Side-chain changes in a minibinder against a YfhL family ferredoxin

The surface covered by the binder consisted mostly of cysteine-bearing loops, where nonpolar side chains and exposed backbone lay between acidic residues. It belonged to a bacterial YfhL family 4Fe-4S dicluster ferredoxin.

Target sequence: MHWQRNSTYPKDSWERKVKQPGQESCEEGKRMALKITDECISCGACEPDCPNQAITEGDTIYVIDPDRCTECVGSHESSRCVDVCPVDCCVPDSDHEETKEQLLAKWRSLHPGEEPAAGTY

Starting design, a 94-residue minibinder: SIRELFEIVRELGRKDFESDLELMREFFRRFRRRFPRRYDEDFFRRHKRHMARFYEDFVDLVERMRREGISEREFLRFLEEPDNRFMLDYVRRQ

Backbone model:
């Protein structure tokens, strides 16, 4: 037995309408390196594994906060949510990529006074 | 307990879902409420493949519950299958 109907990814939450003026400078950081697709089954396995607490339960599926997602740069050698998802719905957002230097800087801002784990950047 | 998990199966068997995805999303919402304790951060990583197979088999089980009903004993036999036993072990540790 497979999916009978597609879950439509809500698109209006990502399009600009209200949040456009003077916020262009944060757009790449907010567009995230990873996103959760509408294949998500809401199992919740990814939430406790996120070292930055970037993942929360949304109205229908889990959601990655792009301001907190570092693709696990600083904490782990690979993205934990990608490794744990049983339906592989945690994917790169090709529209908004960040360099490892940008991801590490974000990680340091989220973990003040800590040292990044070796081999994770 | 296993009985609490079986109650979720009974509840799902009384509802119509537009898709298998909606069924599984509702299962996990109910599952989290009944079994809120977290125990082992690597559990889901160790059982990723079992979770994927469980999903397919569980949808079939719920459909069978809807059509003809299943007993708690039949549900236990489902959980005792090698591919599903990880869920039995998880529930027992709660």
């Amino acid at each position: 037995m497979h999916w009978q109907r597609n879950s439509t990814y809500p698109k209006d939450s990502w399009e600009r309408k209200v949040k456009q003026p003077g916020q262009e400078s944060c757009e790449e950081g907010k567009r995230m390196a990873l996103k959760i697709t509408d294949e998500c089954i809401s199992c919740g396995a990814c939430e406790p594994d996120c070292p930055n607490q970037a993942i929360t339960e949304g109205d229908t599926i889990y959601v990655i906060d792009p301001d907190r997602c570092t693709e696990c740069v600083g904490s782990h050698e690979s993205s934990r949510c990608v490794d744990v998802c049983p339906v592989d719905c945690c994917v790169p957002d090709s529209d908004h990529e960040e360099t490892k230097e940008q991801l590490l800087a974000k990680w340091r801002s989220l973990h003040p006074g800590e040292e990044p784990a070796a081999g994770t950047y | 307990s296993i009985r609490e998990l079986f109650e979720i199966v009974r509840e799902l068997g009384r509802k119509d879902f537009e898709s298998d995805l909606e069924l599984m999303r509702e299962f996990f919402r109910r599952f989290r409420r009944r079994f809120p304790r977290r125990y082992d951060e690597d559990f889901f990583r160790r059982h990723k493949r079992h979770m994927a197979r469980f999903y397919e088999d569980f949808v079939d089980l719920v459909e069978r519950m809807r059509r003809e009903g299943i007993s708690e004993r039949e549900f236990l036999r489902f959980l005792e299958e090698p591919d599903n036993r990880f869920m039995l072990d998880y529930v027992r540790r709660q």

Every structure and outcome here was computed, and nothing was measured.

At the start, the binder's second helix lay against target Ile41, Ser42 and Cys43, while its third helix reached target Pro86 and its neighbours. Each trial altered the best design so far, called the reference, and was compared with it.

Trial 1. His47→Leu replaced a residue in binder helix 3 that had no consistent contact with the target. The design ranked better and became the reference. Leu47 rested against target Pro86, the binder shifted, and binder Tyr39 gained a hydrogen bond to the backbone of target Cys43. Leucine probably suited the nonpolar proline ring better than the more polar histidine did.

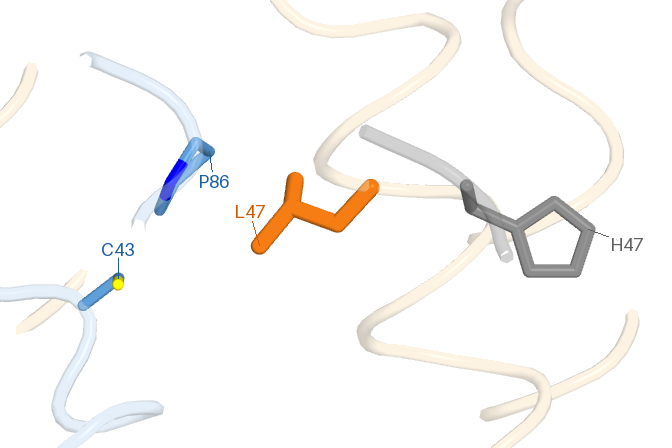
His47→Leu near target Cys43 and Pro86, with the old binder overlaid on the new pose, the old side chain gray, the new one orange and target residues blue. Here and below, any dashes link polar atoms that lie close in one sampled model; some don't hold up in repeat predictions, and the text doesn't count them.

Trial 2. Asp20→Tyr in helix 2 was paired with Tyr39→Leu in the following loop. Asp20 had grazed target Gln4 and Ser7, while Tyr39 had hydrogen-bonded to the backbone of target Cys43 and touched target Ala45. Predicted affinity decreased sharply. The variant could not be placed reliably on the target, so its contacts offered no explanation, and neither change could be singled out.

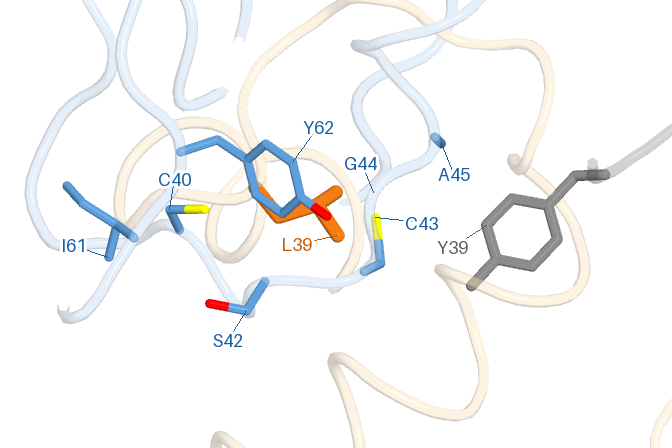
Tyr39→Leu, overlaid on the earlier pose, near target Cys43, Gly44 and Ala45.

Trial 3. Asp16→Leu altered a loop residue that had brushed target Trp3, and Lys48→Asp reversed a charge in helix 3. Lys48 had formed a salt bridge with target Asp88 and hydrogen bonds to the backbone of target Val82, Asp83 and Cys85. A large predicted loss followed, with no dependable binding position. Aspartate cannot donate those bonds and would be expected to repel Asp88, although Leu16 may have contributed too.

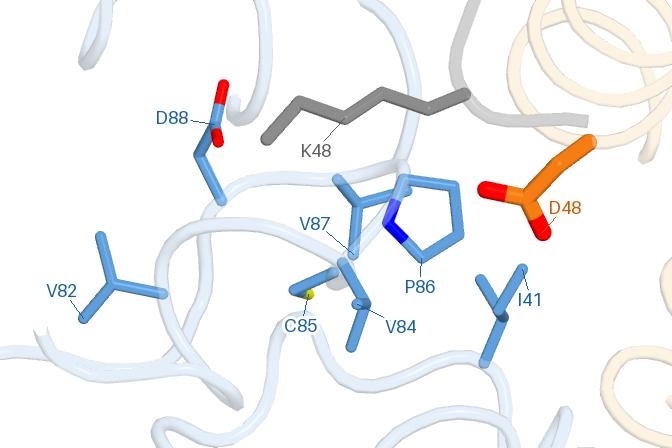
Lys48→Asp, overlaid on the earlier pose, near target Val82, Cys85 and Asp88.

Trial 4. Arg32→Val changed a helix 2 residue that had paired with target Glu57 and hydrogen-bonded to target Tyr62 and the backbone of target Ser42. The modelled interface deteriorated greatly. The binder moved, and Val32 only skimmed target Ser42 and Cys43. A short, nonpolar side chain apparently could not replace arginine's reach, charge and hydrogen bonds.

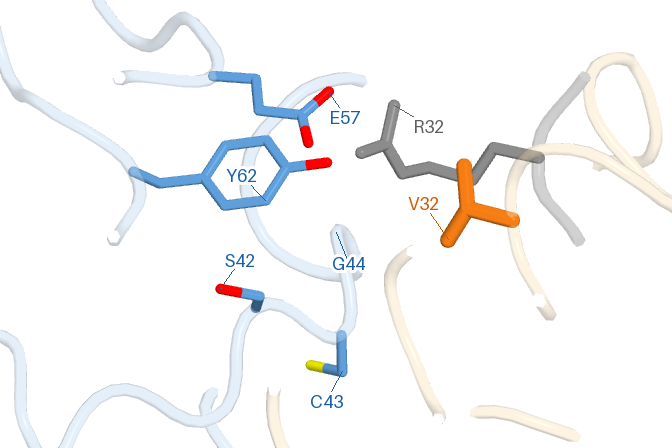
Arg32→Val beside target Ser42, Cys43, Glu57 and Tyr62.

Trial 5. Lys48→Phe put an aromatic ring in place of the amine that had linked target Asp88 with the nearby backbone. This design ranked worse. Phe48 lay against target Val84, Cys85 and Pro86, but the salt bridge and hydrogen bonds were gone. Nonpolar contact seemed insufficient to make up for them.

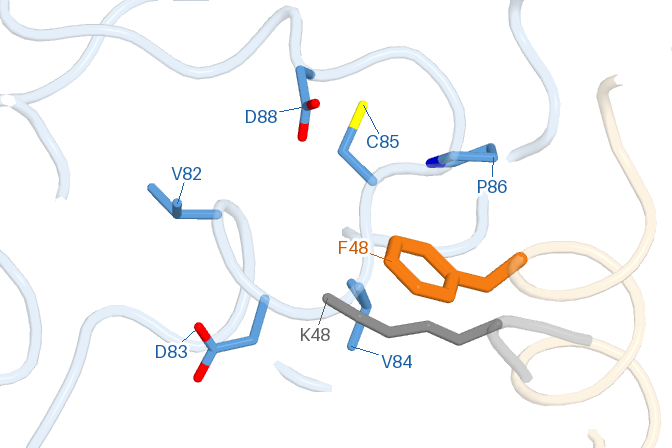
Lys48→Phe beside target Val84, Cys85, Pro86 and Asp88.

Trial 6. Arg32→Leu came with Glu63→Tyr in helix 3. Arg32 had engaged target Ser42, Glu57 and Tyr62, and Glu63 had leaned on target Trp3. Together, the changes were expected to reduce affinity substantially. Leu32 made only glancing contacts, and Tyr63 made no lasting ones. As with valine, losing arginine's polar bonds was the likely cause, though this trial did not isolate it.

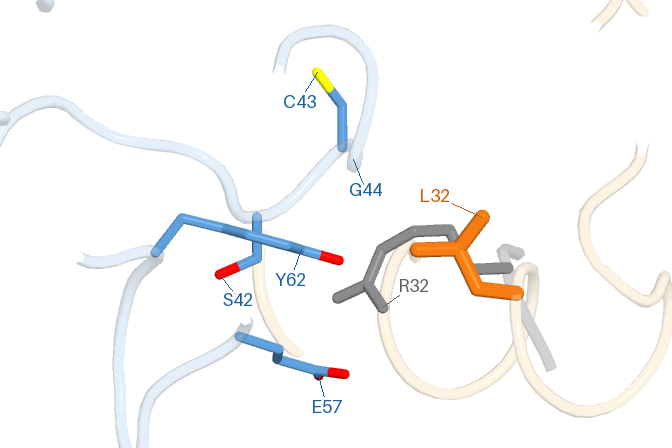
Arg32→Leu beside target Ser42, Glu57 and Tyr62.

Trial 7. Arg29→Asn shortened a helix 2 residue that had hydrogen-bonded to the backbone of target Thr60. Predicted affinity was essentially unchanged, and the reference was kept. Asn29 lost the bond and only brushed target Ser42 and Glu57, suggesting that this arginine contributed much less than binder Arg32.

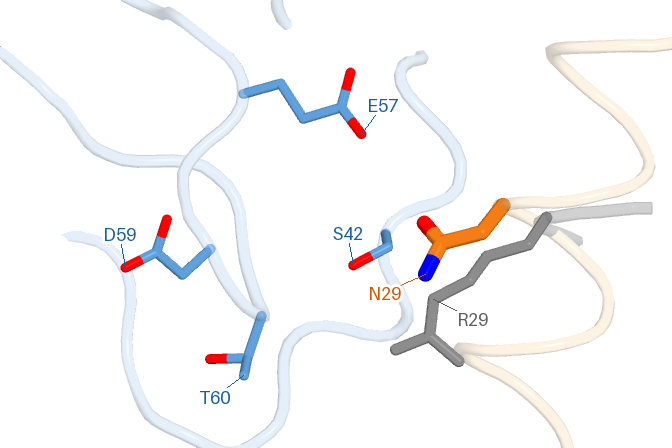
Arg29→Asn near target Ser42, Glu57 and Thr60.

Trial 8. Glu18→Asp trimmed a binder loop residue that had lightly touched target Gln4. The design ranked about the same and was not adopted. Asp18 had no stable target contact, as might be expected at the periphery. Binder Tyr39 also lost its bond to target Cys43, which implied that this bond was dispensable.

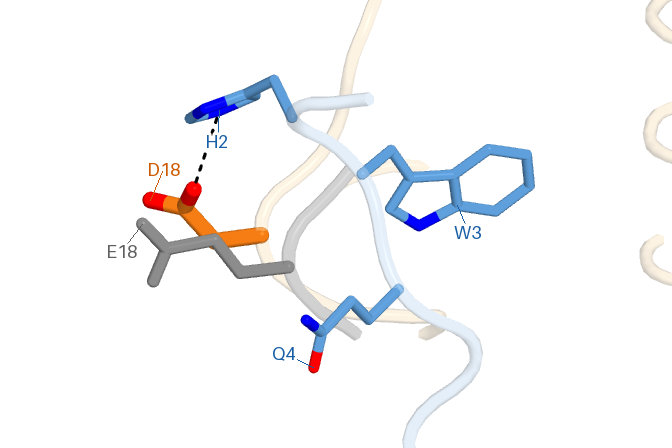
Glu18→Asp near target His2, Trp3 and Gln4.

Trial 9. Arg29→Leu and Leu47→Tyr replaced the residues that had met the backbone of target Thr60 and the ring of target Pro86, respectively. The result was a large predicted loss. The binder shifted, and neither new side chain kept a steady hold on the target. Since position 29 had tolerated asparagine, a poor fit of the bulkier Tyr47 was plausible, but the two effects were not separated.

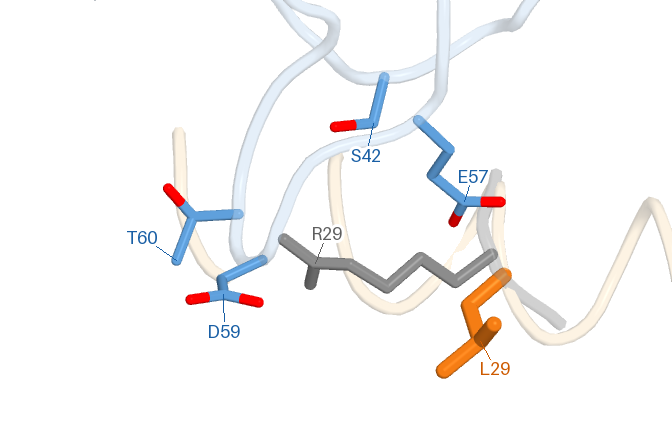
Arg29→Leu near target Glu57, Asp59 and Thr60.

Trial 10. Ala52→Lys placed a long, charged side chain in helix 3, where alanine had touched target Trp14. The modelled interface was about as good as before, and the reference stayed. Lys52 found no regular partner, so the tryptophan contact had probably mattered little.

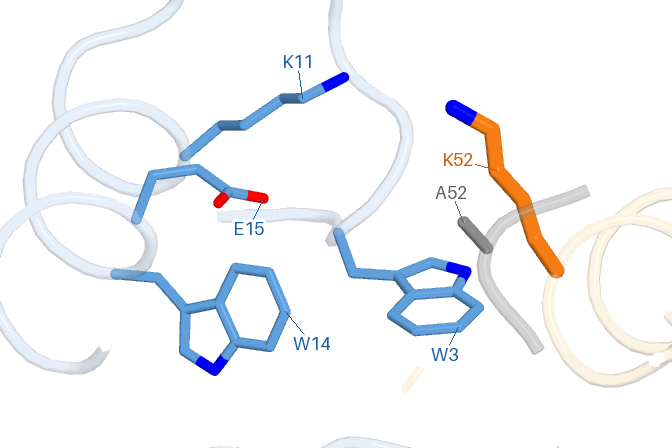
Ala52→Lys near target Lys11, Trp14 and Glu15.

Trial 11. Asp16→Leu was combined with Leu47→Ala. Asp16 had grazed target Trp3, and Leu47 had rested on target Pro86. The design ranked far worse, and its placement on the target was uncertain. Alanine may have been too small to cover the proline. However, Asp16→Leu had also been part of the large predicted loss in trial 3, so either change could have been responsible.

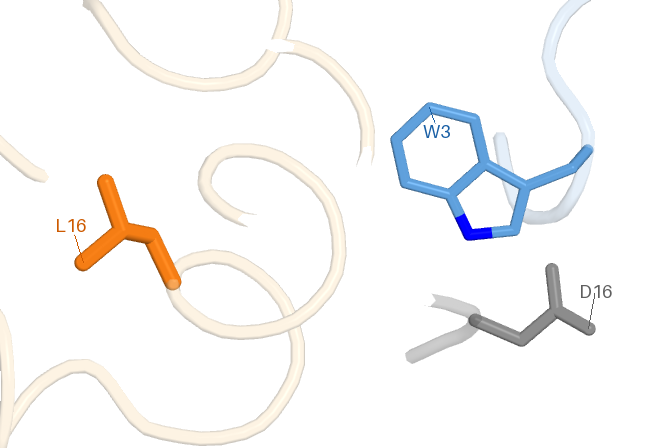
Asp16→Leu, overlaid on the earlier pose, near target Trp3.

Trial 12. Glu41→Ser and Met51→Tyr both lay in helix 3. Glu41 had formed a salt bridge with target Arg80 while sitting near the like charge of target Asp49, and Met51 had touched target Ile41 and Pro86. Predicted affinity increased, and both changes entered the reference. In a shifted pose, Tyr51 covered target Ile41, Pro86 and Val87, while Ser41 had no persistent contact. Broader nonpolar coverage, relief of charge repulsion or both could have explained the gain.

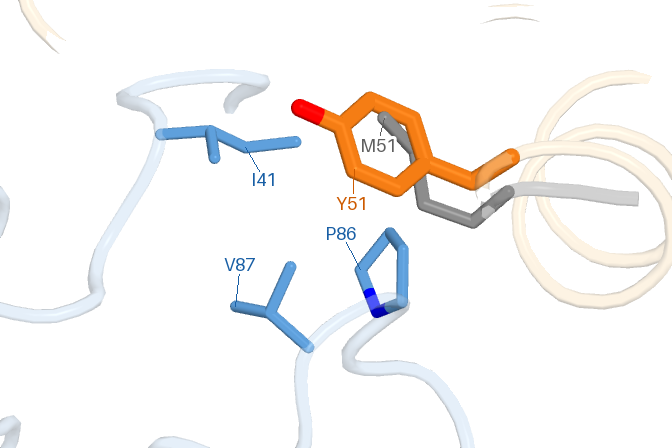
Met51→Tyr beside target Ile41, Pro86 and Val87.

Trial 13. Lys48→Arg exchanged one positive side chain for another. In the current reference, Lys48 had bonded to target Asp88 and the backbone of target Asp83 and Cys85. There was no clear predicted gain or loss, so lysine stayed. Arg48 made the same salt bridge and backbone bonds, suggesting that either residue could serve.

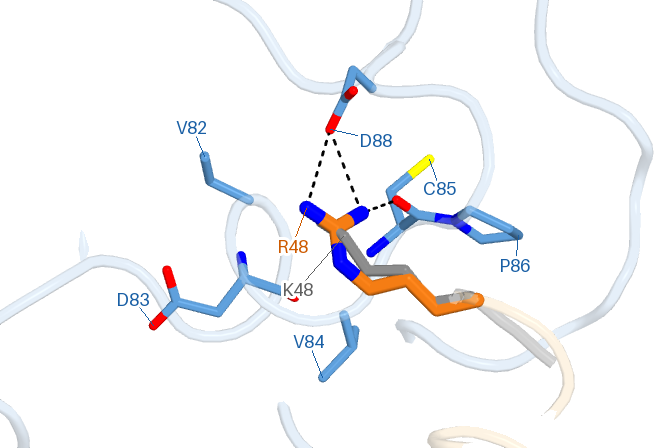
Lys48→Arg beside target Asp83, Cys85 and Asp88.

Trial 14. Leu21→Lys in helix 2 accompanied Lys48→Arg. Leu21 had rested against target Ile41, and Lys48 had bonded to target Asp83, Cys85 and Asp88. The modelled interface deteriorated markedly. Arg48 preserved those bonds, but the binder shifted, and Lys21 left Ile41 to pair with target Asp38. Because Lys48→Arg alone had been neutral, Lys21 was the likely cause, its new salt bridge apparently a poor trade for nonpolar packing.

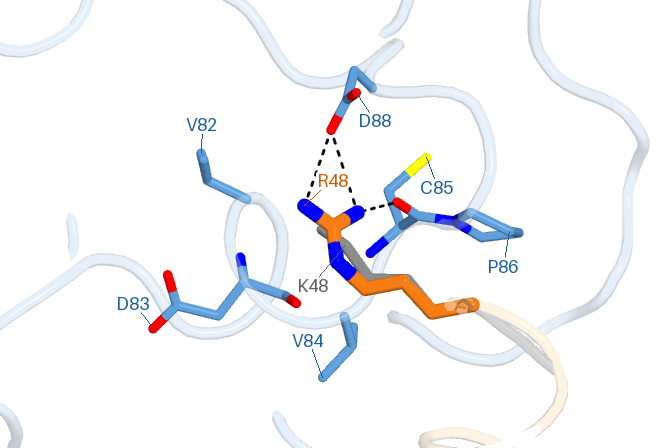
Lys48→Arg near target Asp83, Cys85 and Asp88, with the old binder overlaid on the new pose.

Trial 15. Ser1→Gly, Phe44→His and Lys48→Arg were made together. Ser1 had no settled target contact, Phe44 in helix 3 had covered target Gly44 and Ala45, and Lys48 had bonded to target Asp88 and the nearby backbone. The combination was expected to enhance affinity and became the reference. Gly1 remained free, His44 touched target Ala45, and Arg48 kept lysine's partners. These similar contacts did not explain the gain, and no single change could be credited.

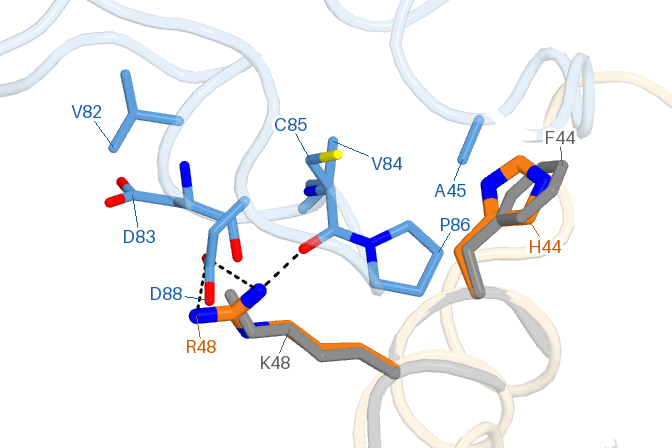
Lys48→Arg and Phe44→His near target Ala45, Asp83 and Asp88, with the old binder overlaid on the new pose.

Trial 16. Met24→Phe in helix 2 joined Tyr39→Phe and Arg48→Lys. Met24 had brushed target Ile41, Tyr39 had come to lie on target Pro48, and Arg48 had bonded to target Asp83, Cys85 and Asp88. Predicted affinity decreased steeply. Yet Phe24 sat against Ile41, Phe39 still met Pro48, and Lys48 retained the polar bonds. The contacts left the loss unexplained, a reminder that plausible packing does not ensure a better prediction.

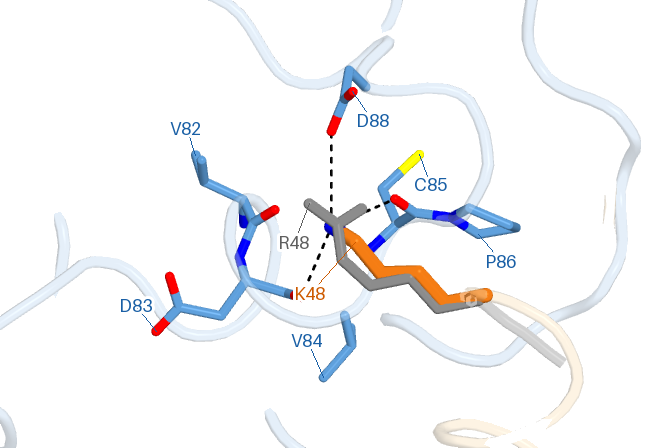
Arg48→Lys beside target Val82, Asp83, Cys85 and Asp88.

Trial 17. Arg25→His changed a helix 2 residue that had hydrogen-bonded to the backbone of target Asp38 and Cys40 while lying across target Ile41, Ser42 and Thr60. The design ranked far worse, and no reliable arrangement of the complex emerged. Histidine, shorter and usually uncharged, probably could not span the same backbone groups.

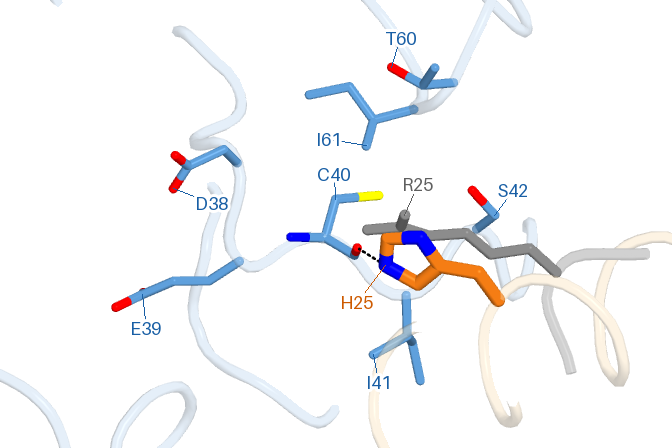
Arg25→His near target Asp38, Cys40, Ile41 and Thr60.

Trial 18. Arg29→Gln was paired with Glu63→Tyr. Arg29 had bonded to the backbone of target Thr60, and Glu63 had grazed target Arg5. Predicted affinity held roughly level, and the reference was retained. Gln29 only skimmed the target around Glu57 and Thr60, while Tyr63 had no consistent partner. Both positions appeared to be minor contributors.

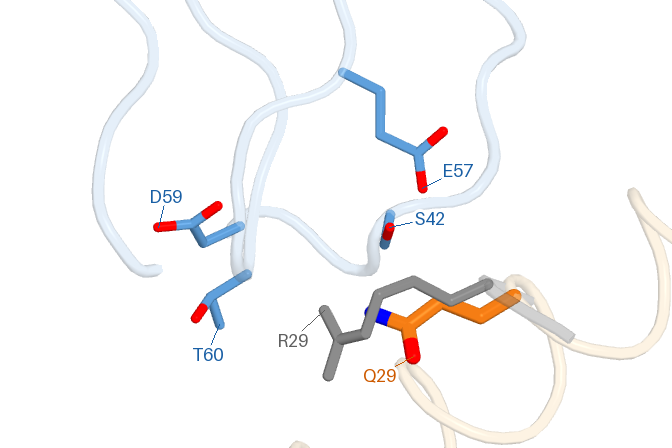
Arg29→Gln near target Ser42, Glu57, Asp59 and Thr60.

The best design overall came from trial 15 and carried Ser1→Gly, Glu41→Ser, Phe44→His, His47→Leu, Lys48→Arg and Met51→Tyr. It ranked far better than the start, and its interface was predicted with confidence.

Final design: GIRELFEIVRELGRKDFESDLELMREFFRRFRRRFPRRYDSDFHRRLRRHYARFYEDFVDLVERMRREGISEREFLRFLEEPDNRFMLDYVRRQ

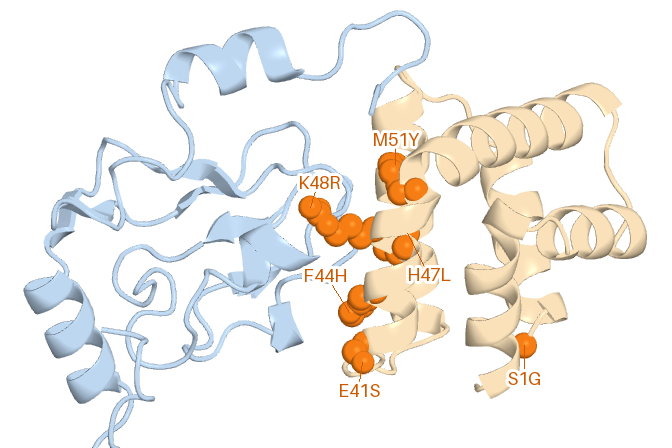
The whole final complex, with the target pale blue, the binder pale orange and side chains that differ from the start as orange spheres.

Against this target, the predictions favored long, positive side chains that could donate hydrogen bonds to exposed loop backbone. Binder Arg25 served target Asp38 and Cys40, binder Arg32 served target Ser42 along with the side chains of target Glu57 and Tyr62, and arginine or lysine at binder position 48 linked the backbone of target Asp83 and Cys85 with target Asp88. The predictions also favored covering the nonpolar patch of target Ile41, Pro86 and Val87 with leucine at binder positions 21 and 47. Binder Phe28 and Tyr51 shared that patch, although the former was never varied and the latter arrived together with Ser41.

The predictions argued against shortening binder Arg25 or Arg32, removing the positive charge at position 48, or introducing one at position 21. Alanine and tyrosine at position 47, leucine at position 16 and replacements of Tyr39 also called for caution, though they were tried only in combinations. Binder positions 18, 29, 52 and 63 each accepted a substitution with little predicted effect.